# Side-chain replacements in a minibinder against a TNase-like protein

The surface covered by the binder spanned strands, helices and loops of a TNase-like domain-containing protein from Rhodobacterales. It was rich in arginine and aspartate, interspersed with aromatic and aliphatic side chains.

Target sequence: MRFLLALLLFSFVAAPQAHADRLTGVASVIDGDTLEIRGQRIRLHGIDAPESRQLCATAEGQRWRCGQQAALSLADRIGRRQVSCTVRDIDRYGRFIAVCHQDGSDLNGWLVREGWAVAYRQYSRDYIRDENEASSARRNIWSGRFDMPWDWRRAQRGG

Starting minibinder, 66 residues: QDSNDANVLTRAELKRMLDNGEAYQTPRQEAAALAQEDDTPAERQSPEGRRYRREGRENLERFQAQ

This is the structural model for those sequences.
């Protein structure tokens, strides 16, 4: 008597990584690199935008409110639709450090590529190519001179 | 209606604030943003750095469980 052993092969399709590191919701814009979703503060990973009171200069030297304009551009991009953020880290202020997407598009990368934020090289190299595109095309903050946001913040603190 | 809708600024509201030279953040929010400094690599590796990252991860898990 021959026993036929039927091998049942169960292919485990890896379930989509269940949301352990994601926040999803309608976002409030705090400034050009900071969101709030359902009361949780989100700092956009790897980028740095001009501060709310920061001014930039055009090629002709005219001052403009580039910090407020960056926040406006982010808010206009997001609208009232949901944003999904994948948390990469958490800072000492309780902010989630995240890469945020809308409609499958990386918002962090979009801000840098459009010239609303710079690549924050001290913390990440993820957005350097986006920055090179924006600066080569002289987009927005790259159309003239501006202080790097970390230098501007340091100057505001006296040091 | 009266939930956190005030935290979701419209394009028109932001543009009005820009045109008037008004901050779109409250004075408290602005001061907090300027006082905050991103963690350095050394600060992230300190015992305090590891502690607040662990606590923040626990907070994220609680937030997602809601």
């Amino acid at each position: 008597m021959r026993f036929l052993l039927a091998l049942l092969l169960f292919s485990f399709v890896a379930a989509p990584q269940a949301h352990a590191d994601r926040l999803t919701g309608v976002a409030s814009v705090i400034d050009g690199d900071t969101l709030e979703i359902r009361g949780q503060r989100i700092r956009l990973h790897g980028i740095d935008a001009p501060e709310s009171r920061q001014l930039c200069a055009t090629a002709e030297g005219q001052r403009w409110r580039c910090g407020q304009q960056a926040a406006l551009s982010l808010a206009d991009r997001i609208g009232r639709r949901q944003v999904s953020c994948t948390v990469r880290d958490i800072d000492r202020y309780g902010r989630f450090i995240a890469v945020c997407h809308q409609d499958g598009s990386d918002l962090n990368g979009w801000l840098v590529r459009e010239g609303w934020a710079v690549a924050y090289r001290q913390y990440s190299r993820d957005y350097i190519r986006d920055e090179n595109e924006a600066s080569s095309a002289r987009r927005n903050i790259w159309s003239g001179r501006f202080d790097m946001p970390w230098d501007w913040r340091r100057a505001q603190r006296g040091g | 209606q009266d939930s956190n809708d005030a935290n979701v600024l419209t394009r028109a509201e932001l543009k009005r604030m820009l045109d008037n030279g008004e901050a779109y953040q409250t004075p408290r929010q602005e001061a907090a943003a300027l006082a905050q400094e991103d963690d350095t690599p050394a600060e992230r590796q300190s015992p305090e750095g590891r502690r607040y990252r662990r606590e923040g991860r626990e907070n994220l898990e609680r937030f997602q469980a809601q």

All structures and binding effects described here were computed, not measured. Each trial was built on the best design so far and ranked against it. Target residues are labelled as such, and all others belong to the binder.

## Trial 1: valine in place of Lys15, isoleucine in place of Leu34, phenylalanine in place of Asp38

These replacements were predicted to be binding-neutral. They removed charges from helix 1 and a loop and reshaped a hydrophobic side chain in helix 2. Neither design could be placed reliably on the target, and the start was retained.

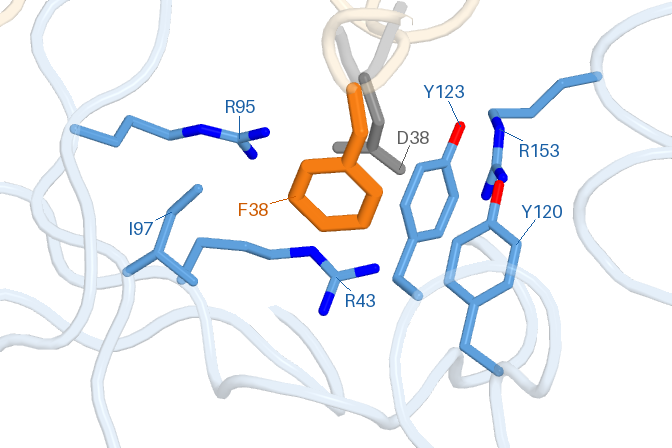
Phenylalanine in place of Asp38 near target Arg95, Tyr120 and Tyr123, with the old side chain gray, the new one orange and target residues blue. The close-ups each come from a single predicted structure, whose polar contacts are dashed; the text goes by what most predictions agree on, which may be fewer bonds.

## Trial 2: tyrosine in place of Arg53

The tyrosine variant was expected to keep the affinity of the start. Trading a charge for an aromatic ring in helix 4 left the binding geometry unresolved, and the replacement was dropped.

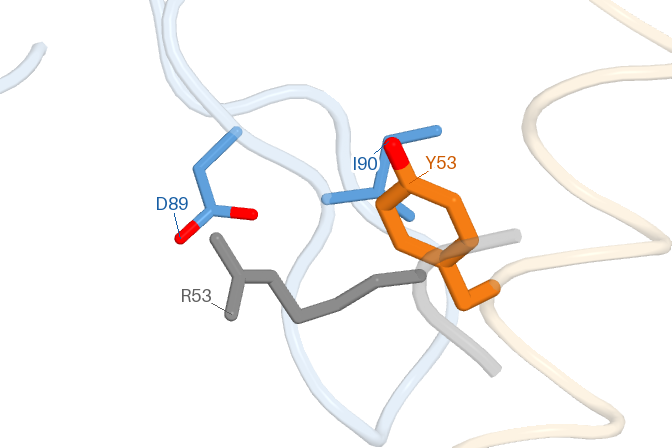
Tyrosine in place of Arg53, with target Asp89 and Ile90.

## Trial 3: phenylalanine in place of Leu9, tryptophan in place of Arg11, isoleucine in place of Tyr52

The takeaway was that predicted binding held steady. These changes, in a loop, helix 1 and helix 4 respectively, yielded no trustworthy contacts to interpret. The start remained the best design so far.

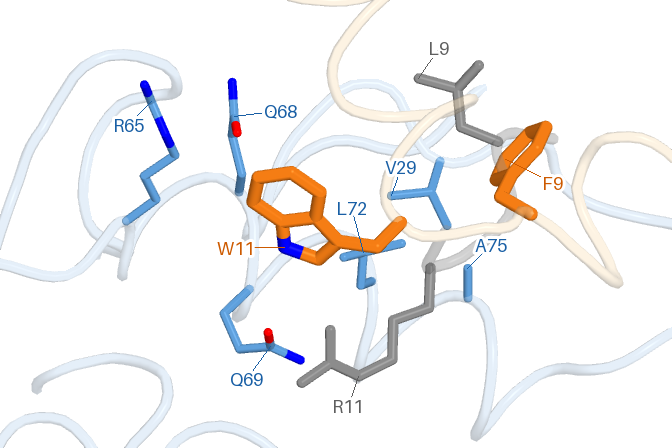
Tryptophan in place of Arg11 and phenylalanine in place of Leu9, with the designs superimposed near target Val29, Gln68 and Leu72.

## Trial 4: arginine in place of Ala33, leucine in place of Phe63

The computed binding outlook was strongly positive, and both replacements were carried forward. The binder now had a defined position. In helix 2, Arg33 formed salt bridges with target Asp31, Asp33 and Glu51, although it lay near the like charges of target Arg43 and Arg95. In helix 4, Leu63 rested against target Leu23, Gln40 and Phe96, with a backbone hydrogen bond to target Arg38. Both charge pairing and hydrophobic fit could have helped, and this trial did not separate them.

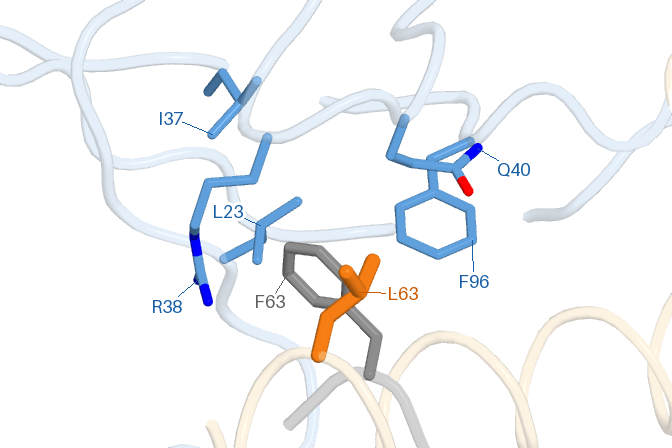
Leucine in place of Phe63, with target Leu23, Arg38, Gln40 and Phe96.

## Trial 5: isoleucine in place of Leu14

Isoleucine was modelled as binding-neutral and was not kept. Leu14 in helix 1 had touched target Val29 and Ala71, whereas isoleucine found no lasting partner. The binder shifted, and Arg11 lost its salt bridge to target Asp76. Ala23 took over the contacts of Leu14, perhaps compensating.

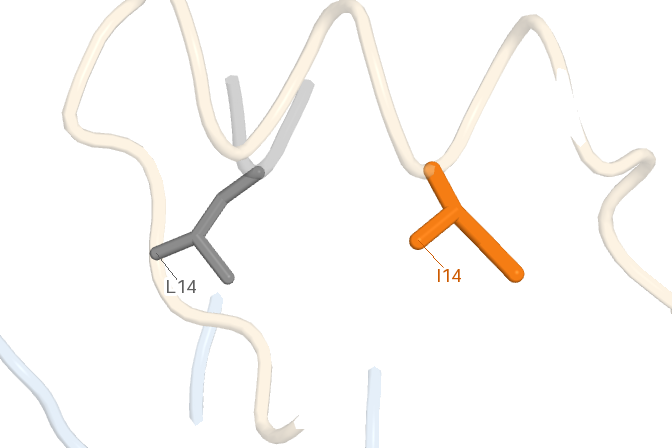
Isoleucine in place of Leu14, with the designs superimposed and no target residue near enough to draw.

## Trial 6: isoleucine in place of Ala35, glutamate in place of Leu60

This variant was predicted to lose much affinity and was discarded. It no longer had a reliable placement. Loop residue Ala35 had only grazed target Tyr93, while Leu60 in helix 4 had nestled against target Asp21, Val87 and Phe96. A carboxylate probably suited that hydrophobic, partly acidic patch poorly, though added bulk at position 35 may also have hurt.

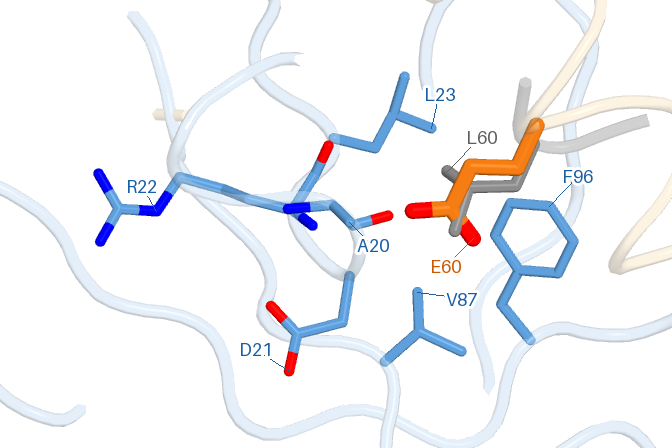
Glutamate in place of Leu60, with the designs superimposed near target Asp21, Val87 and Phe96.

## Trial 7: tryptophan in place of Glu37

The takeaway for tryptophan was that modelled binding deteriorated sharply, so Glu37 stayed. This loop glutamate had made a salt bridge with target Arg157 and a backbone hydrogen bond to target Tyr93. With tryptophan the complex became uncertain, plausibly because a large neutral ring could not replace the charge pair.

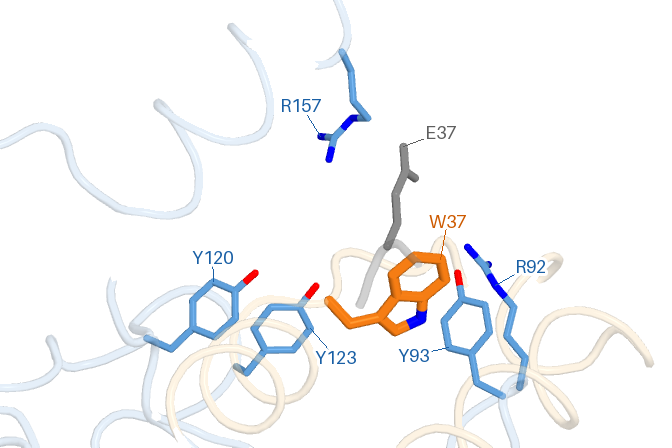
Tryptophan in place of Glu37, with the designs superimposed near target Tyr93, Tyr120 and Arg157.

## Trial 8: proline in place of Leu14, lysine in place of Arg33

The predicted binding outlook was neutral, and neither replacement was adopted. Proline gave up the helix 1 contacts with target Val29 and Ala71. Lysine kept salt bridges to target Asp31 and Glu51 but not Asp33, suggesting that either positive side chain could serve. The binder also shifted, pairing Arg16 with target Asp76.

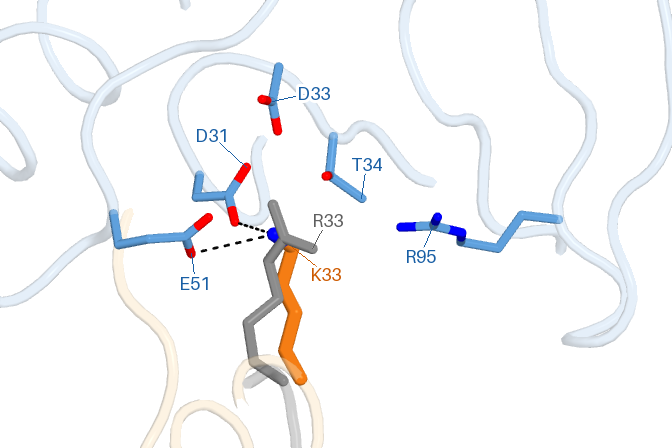
Lysine in place of Arg33, with target Asp31, Asp33, Glu51 and Arg95.

## Trial 9: glutamate in place of Asp5, alanine in place of Glu43, serine in place of Asn59

Together these were a large predicted gain for binding, and all were carried forward. Loop residue Asp5 had lacked a steady partner, whereas the longer glutamate formed a salt bridge with target Arg80. In helix 3, alanine exchanged a salt bridge with target Arg92 for simple packing. In helix 4, serine preserved the hydrogen bond to target Gln40.

The binder moved, bringing Val8 onto target Val26, Leu9 onto target Ser28 and Asp19 into a hydrogen bond with target Gln68. Arg33 parted from target Asp31 and Asp33. Closer engagement of the binder's N-terminal region may explain the gain, but no replacement was tested alone.

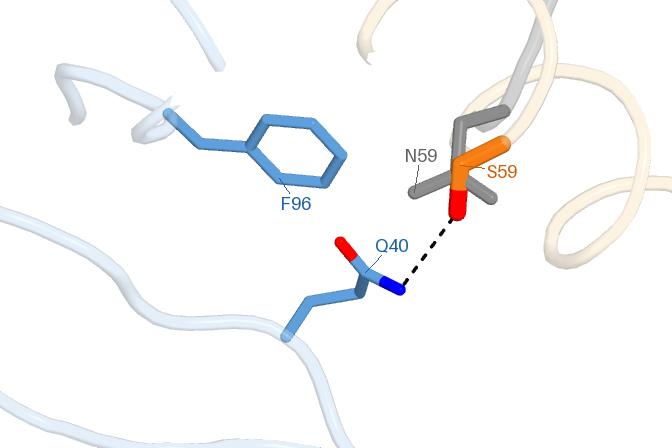
Serine in place of Asn59, with target Gln40 and Phe96.

## Trial 10: serine in place of Gln29, aspartate in place of Gln36, arginine in place of Tyr52

This variant was expected to lose a great deal of affinity and was set aside. Serine in helix 2 lost a faint contact with target Arg41. Loop residue Gln36 had hydrogen-bonded to target Arg43 and leaned on target Arg153. Aspartate formed salt bridges with both and with target Arg95, but sat near the negative target Asp48. In helix 4, arginine kept the tyrosine's contact with target Tyr93 but not Arg92, while Arg28 and Ala32 lost their hold on target Tyr93. The new salt bridges apparently did not repay these costs.

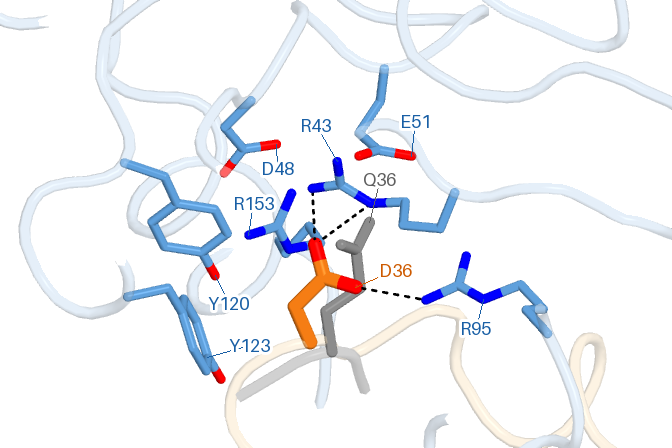
Aspartate in place of Gln36, with target Arg43, Asp48, Arg95 and Arg153.

## Trial 11: tryptophan in place of Asp19, tyrosine in place of Arg44

The takeaway was that computed binding deteriorated severely, and the pair was rejected. Asp19 in helix 1 had hydrogen-bonded to target Gln68. Arg44 in helix 3 had paired with target Asp89 and lain against target Arg92. Aromatic rings probably could not sustain these polar links, though the variant's placement was too uncertain to tell.

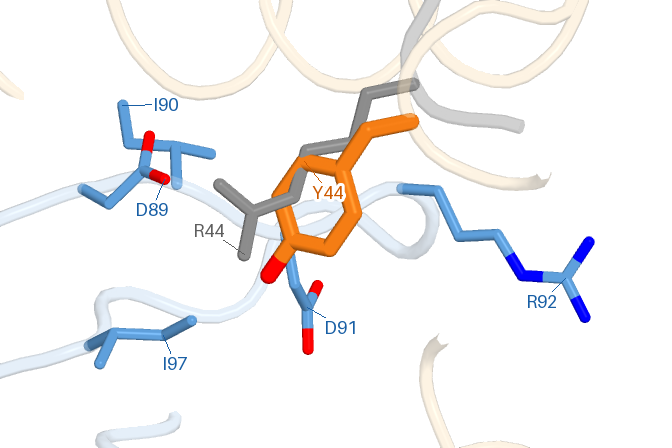
Tyrosine in place of Arg44, with target Asp89, Asp91 and Arg92.

## Trial 12: alanine in place of Arg53

The modelled binding outlook for alanine was negative, so Arg53 stayed. Arginine had formed a salt bridge with target Asp89, hydrogen-bonded to the backbone of target Ile90, and lain along target Ile90 and Asp91. Alanine merely brushed target Ile90, suggesting that reach and charge mattered. Tyrosine had been neutral here earlier, but in a design with no defined interface to disrupt.

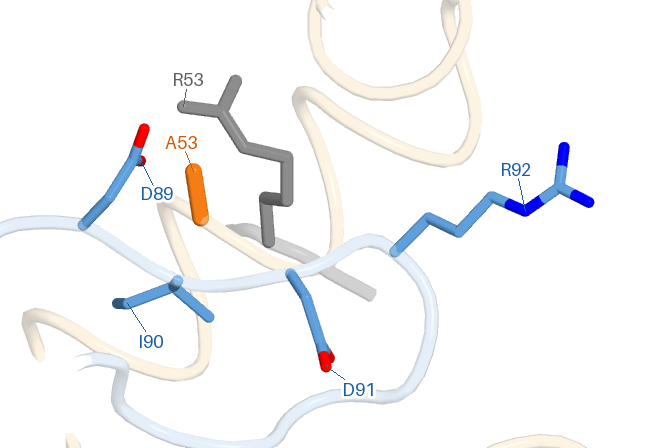
Alanine in place of Arg53, with target Asp89, Ile90 and Asp91.

## Trial 13: proline in place of Leu9

Proline was a predicted gain for binding and was carried forward. Leucine had made packing contact and a backbone hydrogen bond with target Ser28, which proline only skimmed. Val8 traded contact with target Val26 for a backbone hydrogen bond to target Arg80, and Lys15 settled against target Gln68. Proline's own contacts did not explain the gain, but its ring may have stiffened the loop in a useful shape.

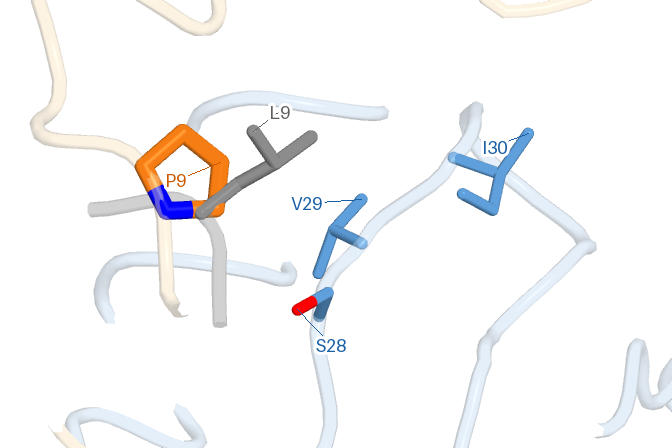
Proline in place of Leu9, with target Ser28, Val29 and Ile30.

## Trial 14: aspartate in place of Glu37, arginine in place of Tyr52

This variant was predicted to lose affinity and was not kept. The shorter aspartate retained contacts with target Tyr120, Trp150 and Arg153 but lost the salt bridge to target Arg157. Arg52 still touched target Tyr93, but replaced packing against target Arg92 with a hydrogen bond to its backbone. Leu34 also left target Arg153 and Arg157. Either replacement could have been responsible.

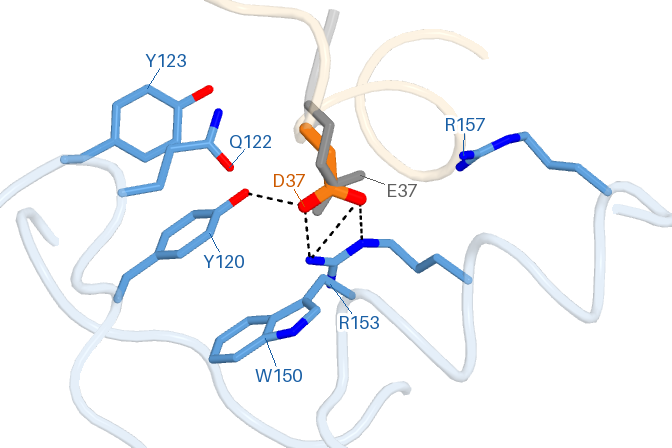
Aspartate in place of Glu37, with target Tyr120, Trp150, Arg153 and Arg157.

## Trial 15: methionine in place of Arg11

The takeaway for methionine was that predicted binding fell steeply, so Arg11 stayed. From helix 1, both side chains lay against target Leu72 and Asp76, and methionine also reached target Ala75. Only arginine formed a salt bridge with target Asp76, so its charge probably mattered in this arrangement. Hydrogen bonds from Val8 to target Arg80 and from Glu37 to target Tyr120 also disappeared.

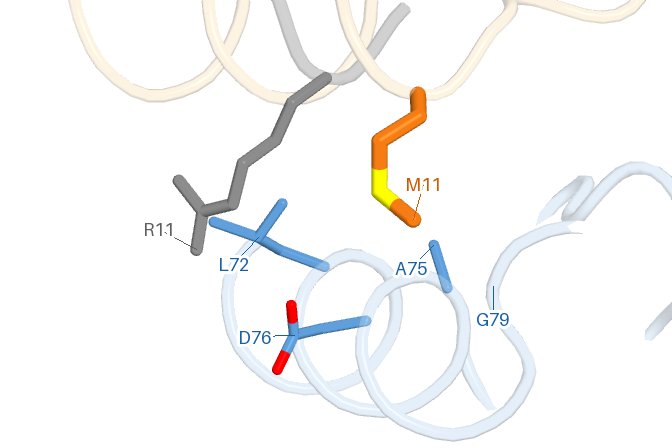
Methionine in place of Arg11, with target Leu72, Ala75 and Asp76.

## Trial 16: glycine in place of Ala43, phenylalanine in place of Leu63

The computed binding outlook was neutral, and the best design so far stood. Glycine lessened the contact with target Arg92. Phenylalanine covered target Leu23 and Arg38, as leucine had, and added target Gln40 and Phe96, but lacked the backbone hydrogen bond. Tolerance of the original phenylalanine hinted, without proof, that Arg33 had mattered more in trial 4.

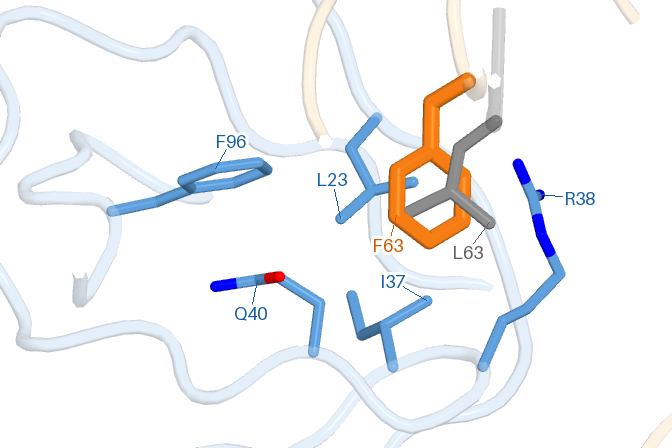
Phenylalanine in place of Leu63, with target Leu23, Arg38, Gln40 and Phe96.

## Trial 17: glycine in place of Leu18, alanine in place of Asp39, glutamine in place of Gly56

This set was a large predicted loss for binding and was discarded. No dependable complex emerged. Leu18 in helix 1 had sat against target Asp31, Gln68 and Ala71, and loop residue Asp39 had hydrogen-bonded to the backbone of target Arg92. Gly56 in helix 4 had lightly touched target Ile90, Gly94 and Phe96. Lost packing, a lost hydrogen bond and crowding by glutamine were all possible causes.

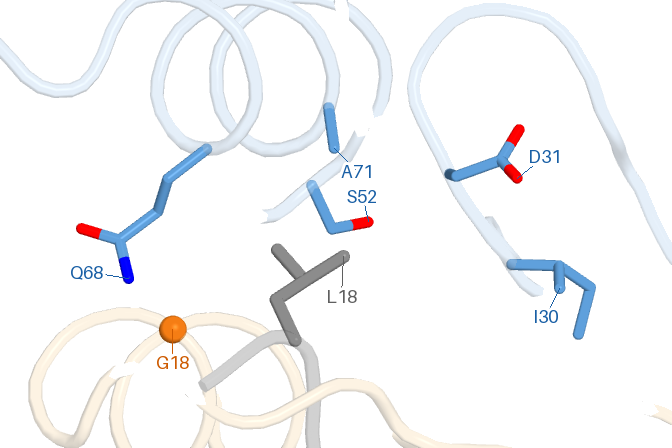
Glycine in place of Leu18, with the designs superimposed near target Asp31, Gln68 and Ala71.

## Trial 18: histidine in place of Arg11, isoleucine in place of Arg44

This variant was expected to lose much affinity and was rejected. Its position on the target was unresolved. Arg11 had paired with target Asp76 and Arg44 with target Asp89, and neither a mostly uncharged histidine nor a hydrophobic isoleucine was likely to maintain those salt bridges.

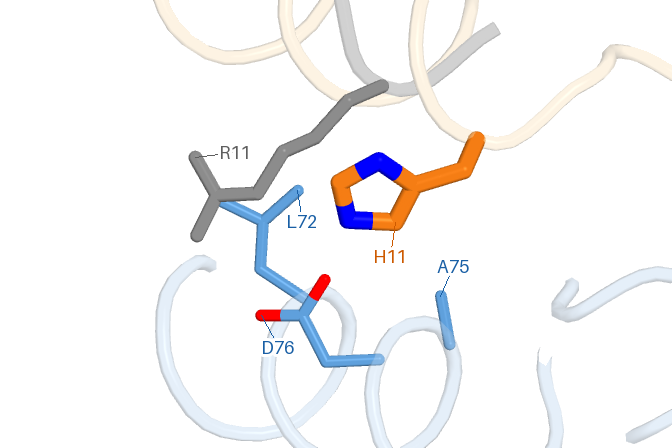
Histidine in place of Arg11, with target Leu72, Ala75 and Asp76.

## The best design and what the target favored

The design from trial 13 ranked best overall, with predicted binding far better than the start. It carried Glu5, Pro9, Arg33, Ala43, Ser59 and Leu63.

Final sequence: QDSNEANVPTRAELKRMLDNGEAYQTPRQEAARLAQEDDTPAARQSPEGRRYRREGRESLERLQAQ

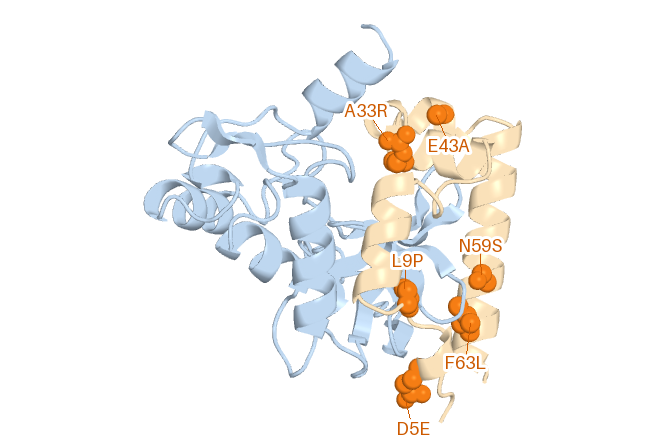
The whole final complex, with the target pale blue, the binder pale orange and side chains that differ from the start as orange spheres.

The predictions favored long charged side chains facing opposite charges. Single replacements supported Arg11 against target Asp76, Glu37 against target Arg153 and Arg157, and Arg53 against target Asp89, as well as proline in the loop at position 9.

Combined replacements gave less direct support for a positive residue at 33 near target Glu51, Arg44 near target Asp89, and a neutral Gln36 near target Arg43. They also pointed to packing by Leu18 against target Ala71, Tyr52 against target Arg92 and Tyr93, and Leu60 against target Val87 and Phe96. Position 14 was tolerant, and position 63 accepted leucine or phenylalanine.

The predictions argued against exchanging the charged anchors for hydrophobic side chains and, more tentatively, against shortening Glu37, stripping away Leu18, or introducing charge at positions 36, 52 and 60.